The starting design is a 66-residue minibinder that lays its second and third helices against an HxlR family transcriptional regulator. All structures and binding effects described here are computed, not measured.

Target sequence: MNKDCPVTLEACMGMIRPVRDALDVLSGKWKIPILISLSFGNKRFGQMTRDIPKITDRMLSKELRDLEVNGLVQRRVHDSVPVFVEYSLTEYGHSLDKVIHELRDWGVKHRERYAEPDKVY

Starting binder sequence: DSLDYLLENMGEFDIYNYDAALDRALDKAIEDGISDEIFSKIVKEAENYDTEKEKLKYIIKKLKEQ

Modelled complex:
């Protein structure tokens, strides 16, 4: 390493751990789709099942519990007529919007590298 | 009908499963022409029960009686 390098191996490995923690929070098939659904507005349970193809009520229930435990999603009972329950991103949950946006942008570019036919252009 | 299936086929019953069932119950009430006021009254009456499963059973029963 040159003397002006701000990063040692030890410092680099320290930066990996926060990245792994973020990936662990977002792991599985359903957490990112649920976060995306809620980023477009507050949703009742059935609205999320309609937004996310192939998710079951059982799967969504389990994922909402995990997301609420991590402080990313909140449950609110509206004492209205009719009474109903709504889910929303917390302020902390919204802090992931930029992360998911950047992942999507990178994934789109990555897919374009492999989606083009191996043909004469 | 789908509420009965949900009640019979939800294993462990927690607040998130109750929310799913309640959302379906609201959709059913709208479909059957049950007023929002009647639906809300039934849900409030269900609070007299101790468990979410018992609350849902009460709600289903009362909605069928409408």
């Amino acid at each position: 390493m040159n003397k002006d390098c701000p990063v040692t191996l030890e410092a680099c490995m320290g930066m990996i751990r926060p990245v792994r923690d973020a990936l662990d929070v977002l792991s599985g098939k359903w957490k990112i789709p649920i976060l995306i659904s809620l980023s477009f507005g507050n949703k009742r349970f059935g609205q999320m099942t309609r937004d996310i193809p192939k998710i079951t009520d059982r799967m969504l229930s389990k994922e909402l519990r995990d997301l609420e435990v991590n402080g990313l999603v909140q449950r609110r009972v509206h004492d209205s007529v009719p009474v109903f329950v709504e889910y929303s991103l917390t302020e902390y949950g919204h802090s992931l919007d930029k992360v998911i946006h950047e992942l999507r942008d990178w994934g789109v570019k990555h897919r374009e590298r492999y989606a083009e036919p191996d043909k004469v252009y | 009908d789908s509420l009965d299936y949900l009640l019979e086929n939800m294993g462990e019953f927690d607040i998130y499963n109750y929310d799913a069932a309640l959302d379906r119950a609201l959709d059913k009430a709208i479909e059957d022409g049950i007023s929002d006021e009647i639906f809300s009254k039934i849900v409030k009456e269900a609070e007299n029960y101790d468990t979410e499963k018992e609350k849902l059973k009460y709600i289903i029963k009362k909605l069928k009686e409408q």

On the binder's second helix, Y16 nestles among target S61, L64, R65, E68 and Y87. Binder D19 pairs with target R75, binder D23 and D27 with target R44, and binder R24 with target D57. The third helix follows the target loop from D79 to V83. Each candidate is compared with the best so far, called the working design.

## Positions 39 and 47

Do F to W at position 39 and E to K at position 47 give a predicted gain in binding? Yes, and both enter the working design. Binder F39 only grazes the target loop, whereas W39 rests on target P82 and hydrogen-bonds to the V83 backbone, which phenylalanine's ring cannot do. Binder E47 has no steady partner, but the positive K47 pairs with target D79. Either substitution could supply the gain.

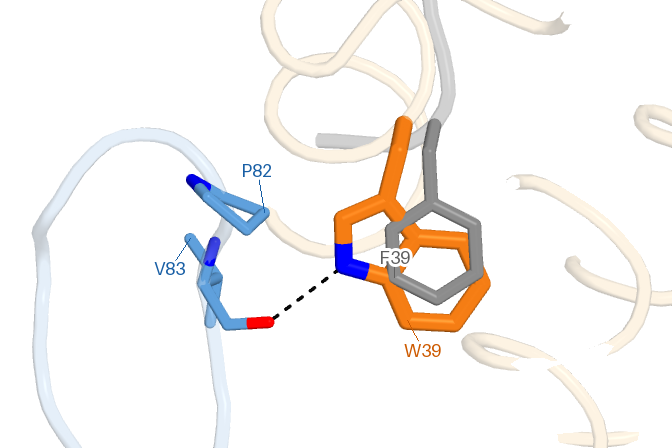
F to W at position 39 beside target P82 and V83, with the old side chain gray, the new one orange and target residues blue. Dashes in these pictures mark polar contacts in a single prediction; only those that persist from model to model count as bonds in the text.

## Positions 23 and 27

Is the candidate with D to E at positions 23 and 27 predicted to bind worse than the working design? Yes, it is. Binder E23 keeps the salt bridge to target R44 but loses the hydrogen bond to the G46 backbone, while binder position 27 switches from target R44 to R50. Charge is unchanged, so reach probably matters.

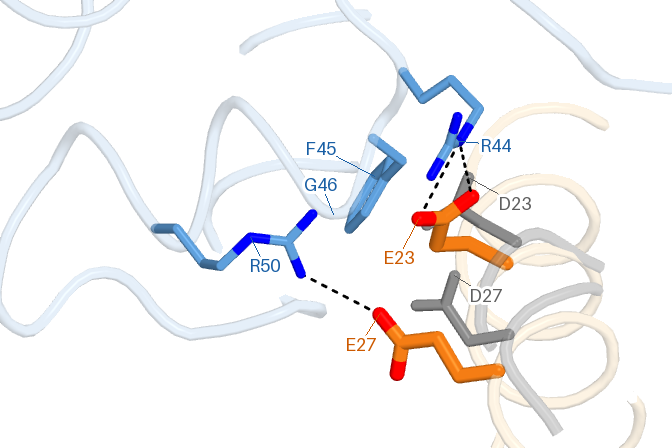
D to E at positions 23 and 27, with target R44, F45, G46 and R50.

## Positions 38 and 39

How does the candidate with I to T at position 38 and W to F at position 39 bind? More weakly, by prediction. Neither residue at binder position 38 steadily touches the target. Binder F39 leans on target V83 without tryptophan's hydrogen bond, a plausible cost, though T38 could affect the fold.

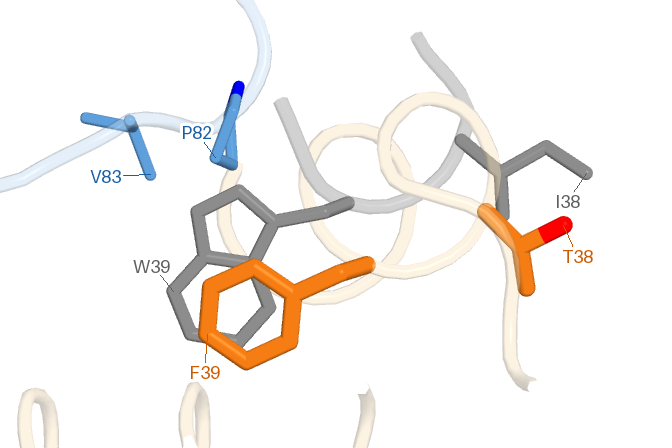
I to T at position 38 and W to F at position 39, with target P82 and V83.

## Position 40

Which way does predicted affinity move with S to E at position 40? Sharply downward. Binder S40 hydrogen-bonds to the backbone of target S80 and V83; with glutamate, no reliable bound arrangement emerges. A longer, charged side chain probably cannot fit so close to the loop.

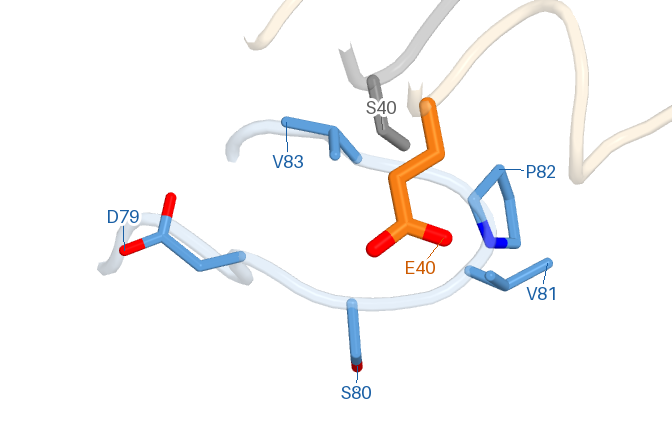
S to E at position 40, with target D79 through V83.

## Positions 20 and 22

Should A to I at position 20 with L to Y at position 22 count as a gain? No, predicted binding falls. Binder I20 keeps alanine's contacts with target F45 and D57, and binder Y22 newly reaches target F84 and the V83 backbone. However, binder Y16 and N17 lose their hydrogen bonds to target S61, suggesting that added bulk nudges the helix.

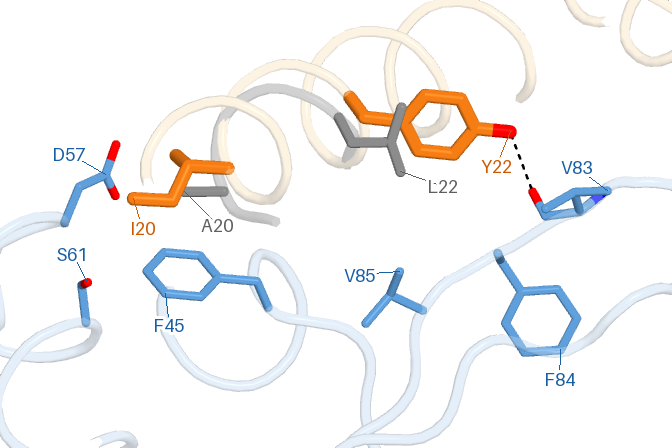
A to I at position 20 and L to Y at position 22, with target F45, D57, S61 and V83 through V85.

## Position 20

Is A to R at position 20 worse for binding? Yes, it is predicted to be. Binder R20 adds a salt bridge to target D57, but binder Y16 and N17 again lose their hydrogen bonds to target S61. Alanine's small size seems more useful than the extra charge pair.

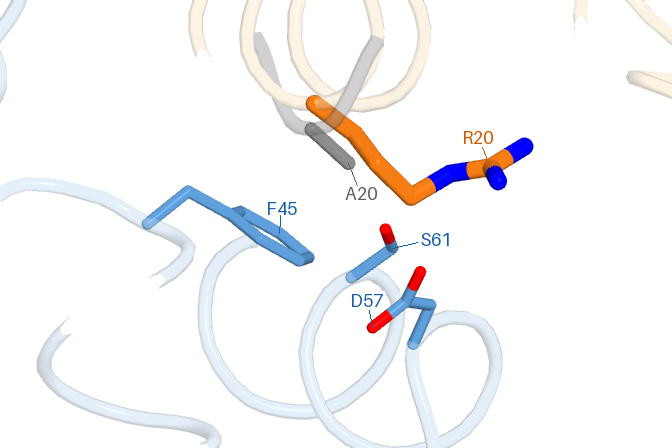
A to R at position 20, with target F45, D57 and S61.

## Positions 36 and 39

How does binding compare after D to F at position 36 and W to F at position 39? It is modelled as weaker. Binder F36 touches target V81 and P82, as aspartate does, while binder F39 gives up the hydrogen bond to target V83. Removing tryptophan is again a likely cause, though it is not tested alone.

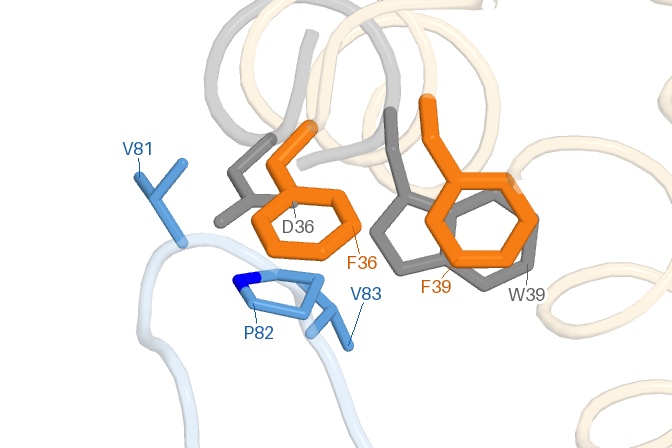
D to F at position 36 and W to F at position 39, with target V81, P82 and V83.

## Positions 39 and 47 revisited

Where does computed affinity go with W to M at position 39 and K to R at position 47? Downward. Binder R47 preserves the salt bridge to target D79. Binder M39 lies against target V81 and P82 but cannot donate a hydrogen bond to V83, hinting that nonpolar contact alone does not replace tryptophan.

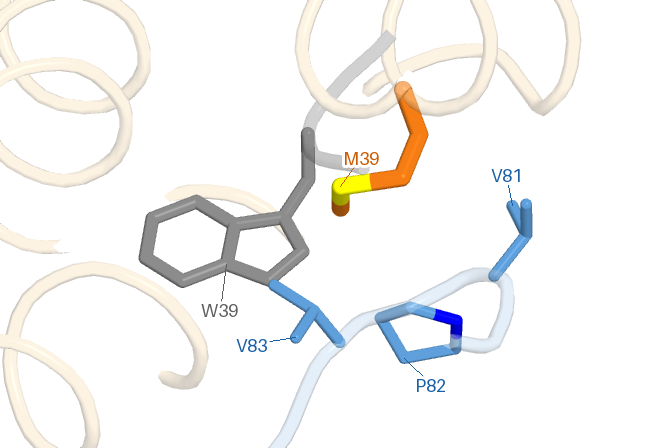
W to M at position 39, with target V81, P82 and V83.

## Position 22

Is L to A at position 22 a gain-of-binding substitution? No, the predicted loss is large. Binder L22 only brushes target V85, yet the alanine candidate has no dependable placement. Interface contacts do not explain this; leucine may support the binder's own fold.

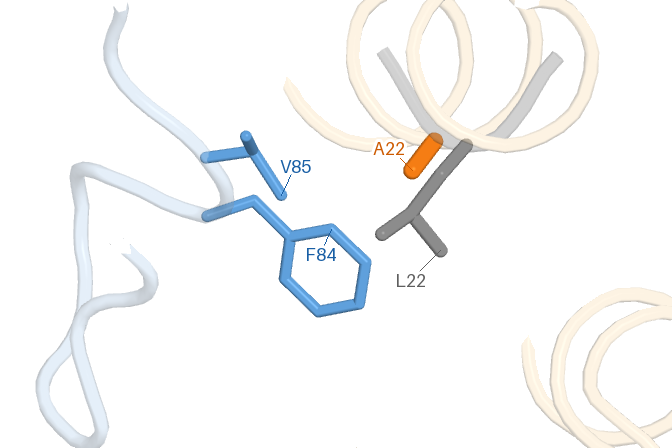
L to A at position 22, with target F84 and V85.

## Positions 20 and 24

Is the candidate with A to S at position 20 and R to P at position 24 a poorer binder? Yes, far poorer by prediction. Binder A20 and R24 both meet target D57, but their replacements leave the docking uncertain. Proline removes a salt bridge and may distort the helix, while serine adds polarity beside target F45.

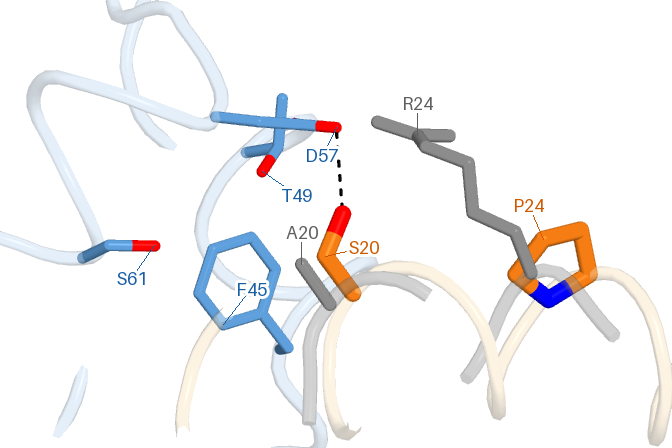
A to S at position 20 and R to P at position 24, with target F45, T49, D57 and S61.

## Positions 19 and 24

How does the candidate with D to F at position 19 and R to Q at position 24 bind? Much more weakly, the prediction says, with no trustworthy bound structure. Binder D19 normally bonds to target R75 and Y87, and binder R24 to target D57. Removing both charges plausibly unmoors the helix.

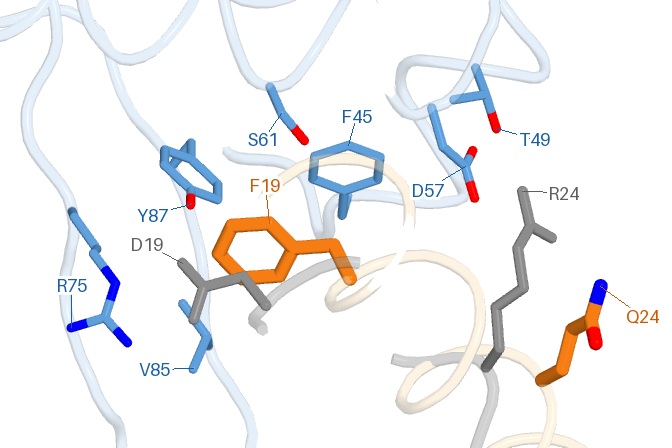
D to F at position 19 and R to Q at position 24, overlaid on the earlier design's pose, with target F45, D57, R75, V85 and Y87.

## Position 23

Which direction does predicted affinity take with D to Y at position 23? Steeply downward. Binder D23 bonds to target R44 and the G46 backbone; tyrosine instead meets target F45, V85 and R75. The binder shifts, and its Y16 loses contact with target L64 and its hydrogen bond to E68. Aspartate appears to hold the helix in register.

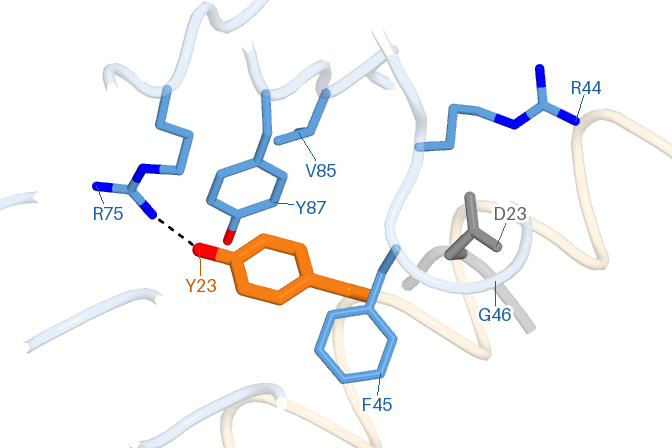
D to Y at position 23, with target R44, F45, G46, R75, V85 and Y87.

## Positions 23 and 40

Do D to Y at position 23 and S to H at position 40 improve binding? No, predicted binding drops greatly, and the binder cannot be placed with confidence. Rings replace two short side chains that hydrogen-bond to the target backbone, probably disturbing both helices' footholds.

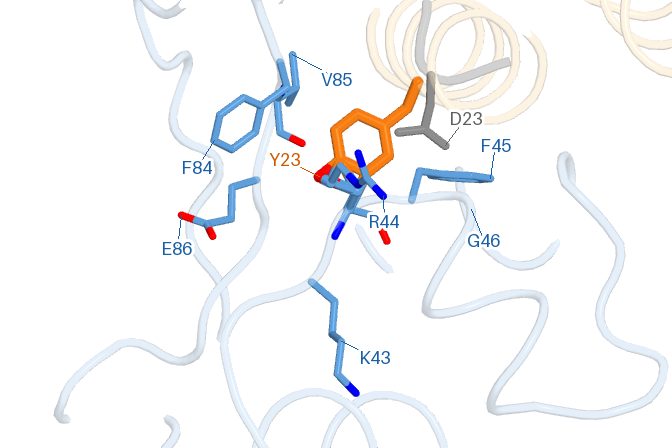
D to Y at position 23, with target R44, F45, G46, F84 and V85.

## Positions 17 and 36

Is the candidate with N to M at position 17 and D to L at position 36 worse at binding? No, it is predicted to be better, and becomes the working design. Binder M17 trades a hydrogen bond to target S61 for packing against D57 and S61. Binder L36 keeps target P82 but lets go of V81, while binder S40 and K44 settle against target V83. Nonpolar packing may explain the gain, though neither substitution is isolated.

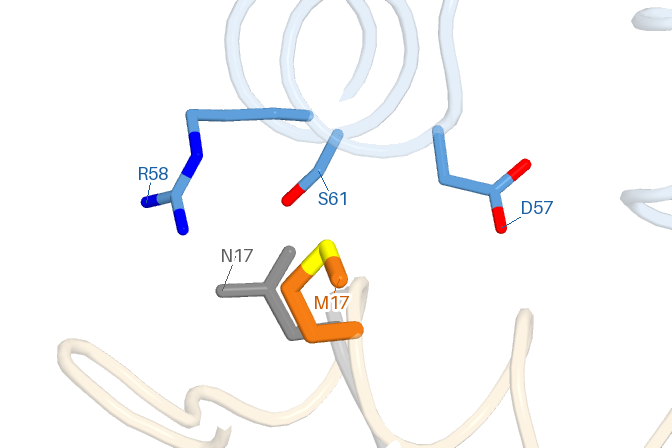
N to M at position 17, with target D57, R58 and S61.

## Position 9

How does the candidate with N to D at position 9 bind? More tightly, by prediction, so D9 joins the working design. In a binder loop, N9 hardly reaches target R58; the similarly sized but negative aspartate forms a salt bridge with it. Binder E12 and M17 also gain contacts with that arginine, which may add to the benefit.

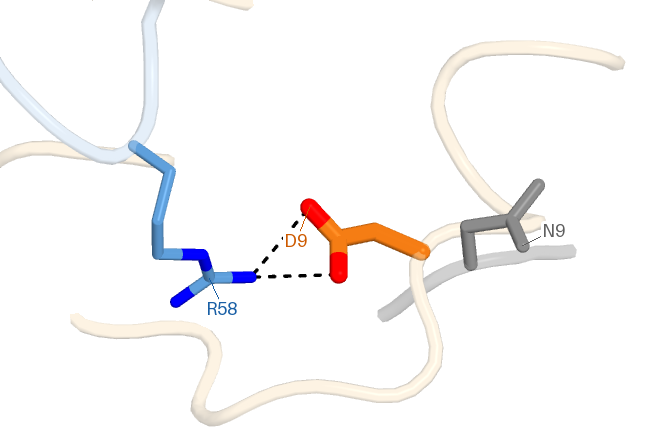
N to D at position 9, with target R58.

## Position 30

Which way does expected affinity move with I to V at position 30? It stays about level, and the working design keeps isoleucine. Neither side chain makes lasting contact with the target, which probably explains why trimming a carbon matters little.

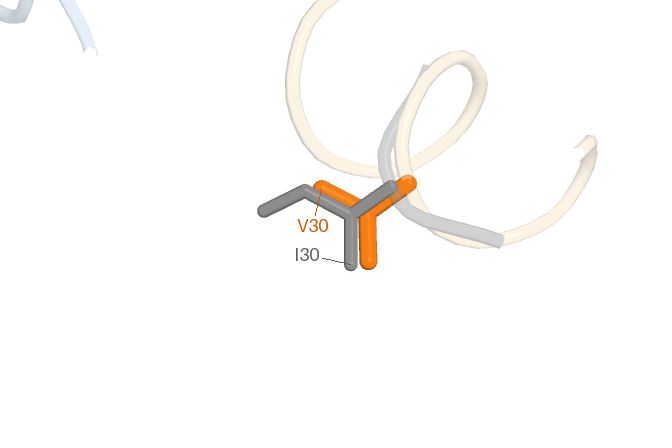
I to V at position 30, with no target residue near enough to draw.

## Positions 24 and 36

Should R to P at position 24 with L to F at position 36 be considered a gain? No, modelled binding weakens. Binder F36 adds contact with target V81, but binder P24 forfeits the salt bridge to target D57. The bridges from binder D27 to target R44 and binder K47 to target D79 also vanish, perhaps because proline strains the helix.

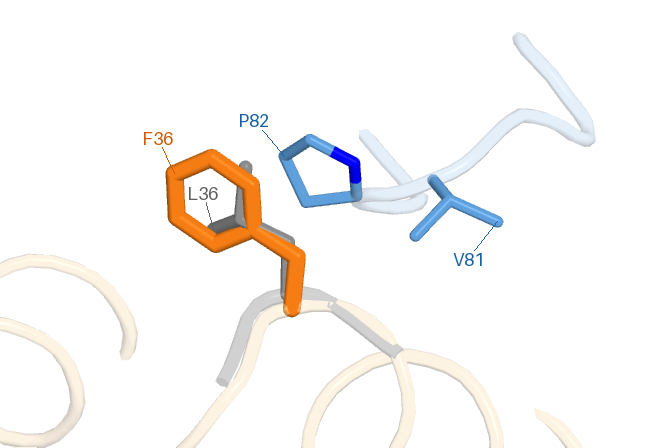
L to F at position 36, with target V81 and P82.

## Positions 16 and 20

Is binding worse with Y to F at position 16 and A to I at position 20? Yes, it is predicted to be far worse. Lacking the hydroxyl, binder F16 cannot hydrogen-bond to target E68, and retains only target R65 from tyrosine's broad footprint. Binder I20 still touches target F45 and D57, but its bulk may share the blame.

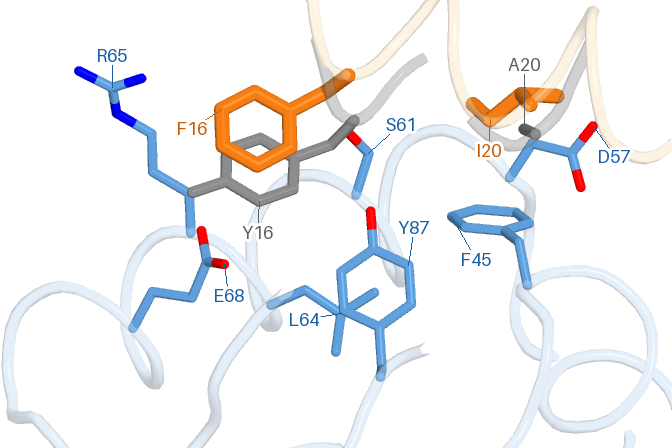
Y to F at position 16 and A to I at position 20, with target F45, D57, S61, L64, R65, E68 and Y87.

## What the predictions favor

The best design overall carries N to D at position 9, N to M at position 17, D to L at position 36, F to W at position 39 and E to K at position 47. It is predicted to bind far better than the starting design, with a confidently modelled interface.

Its sequence: DSLDYLLEDMGEFDIYMYDAALDRALDKAIEDGISLEIWSKIVKEAKNYDTEKEKLKYIIKKLKEQ

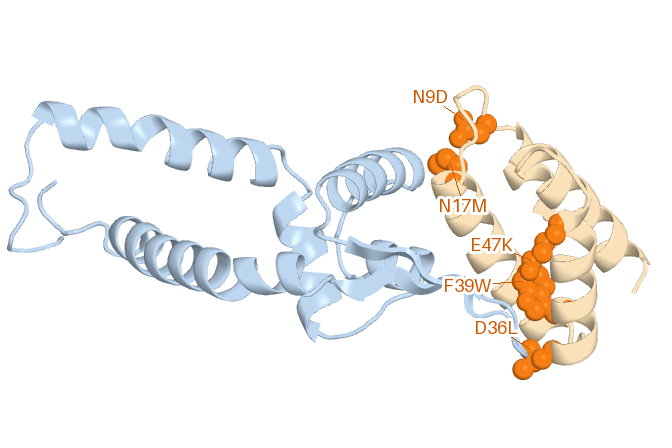
The whole final complex, with the target pale blue, the binder pale orange and side chains that differ from the start as orange spheres.

Along the binder's second helix, the predictions favor tyrosine at 16 to pack broadly and bond to target E68, methionine at 17 and a small alanine at 20. Around these, they favor matched charges: binder D9 for target R58, binder D19 for target R75, short aspartates at 23 and 27 for target R44, and binder R24 for target D57.

On the third helix, they favor side chains that hydrogen-bond to the target loop's backbone, namely tryptophan at 39 and a compact serine at 40. Leucine at 36 rests on target P82, and lysine at 47 complements target D79.

The predictions disfavor bulk at binder positions 20, 23 and 40, proline in the second helix, removal of the paired charges or of the hydrogen-bonding groups on binder Y16 and W39, and shrinking binder L22. Many of these preferences rest on paired substitutions; those at positions 9, 20, 22, 23 and 40 also have the support of single ones.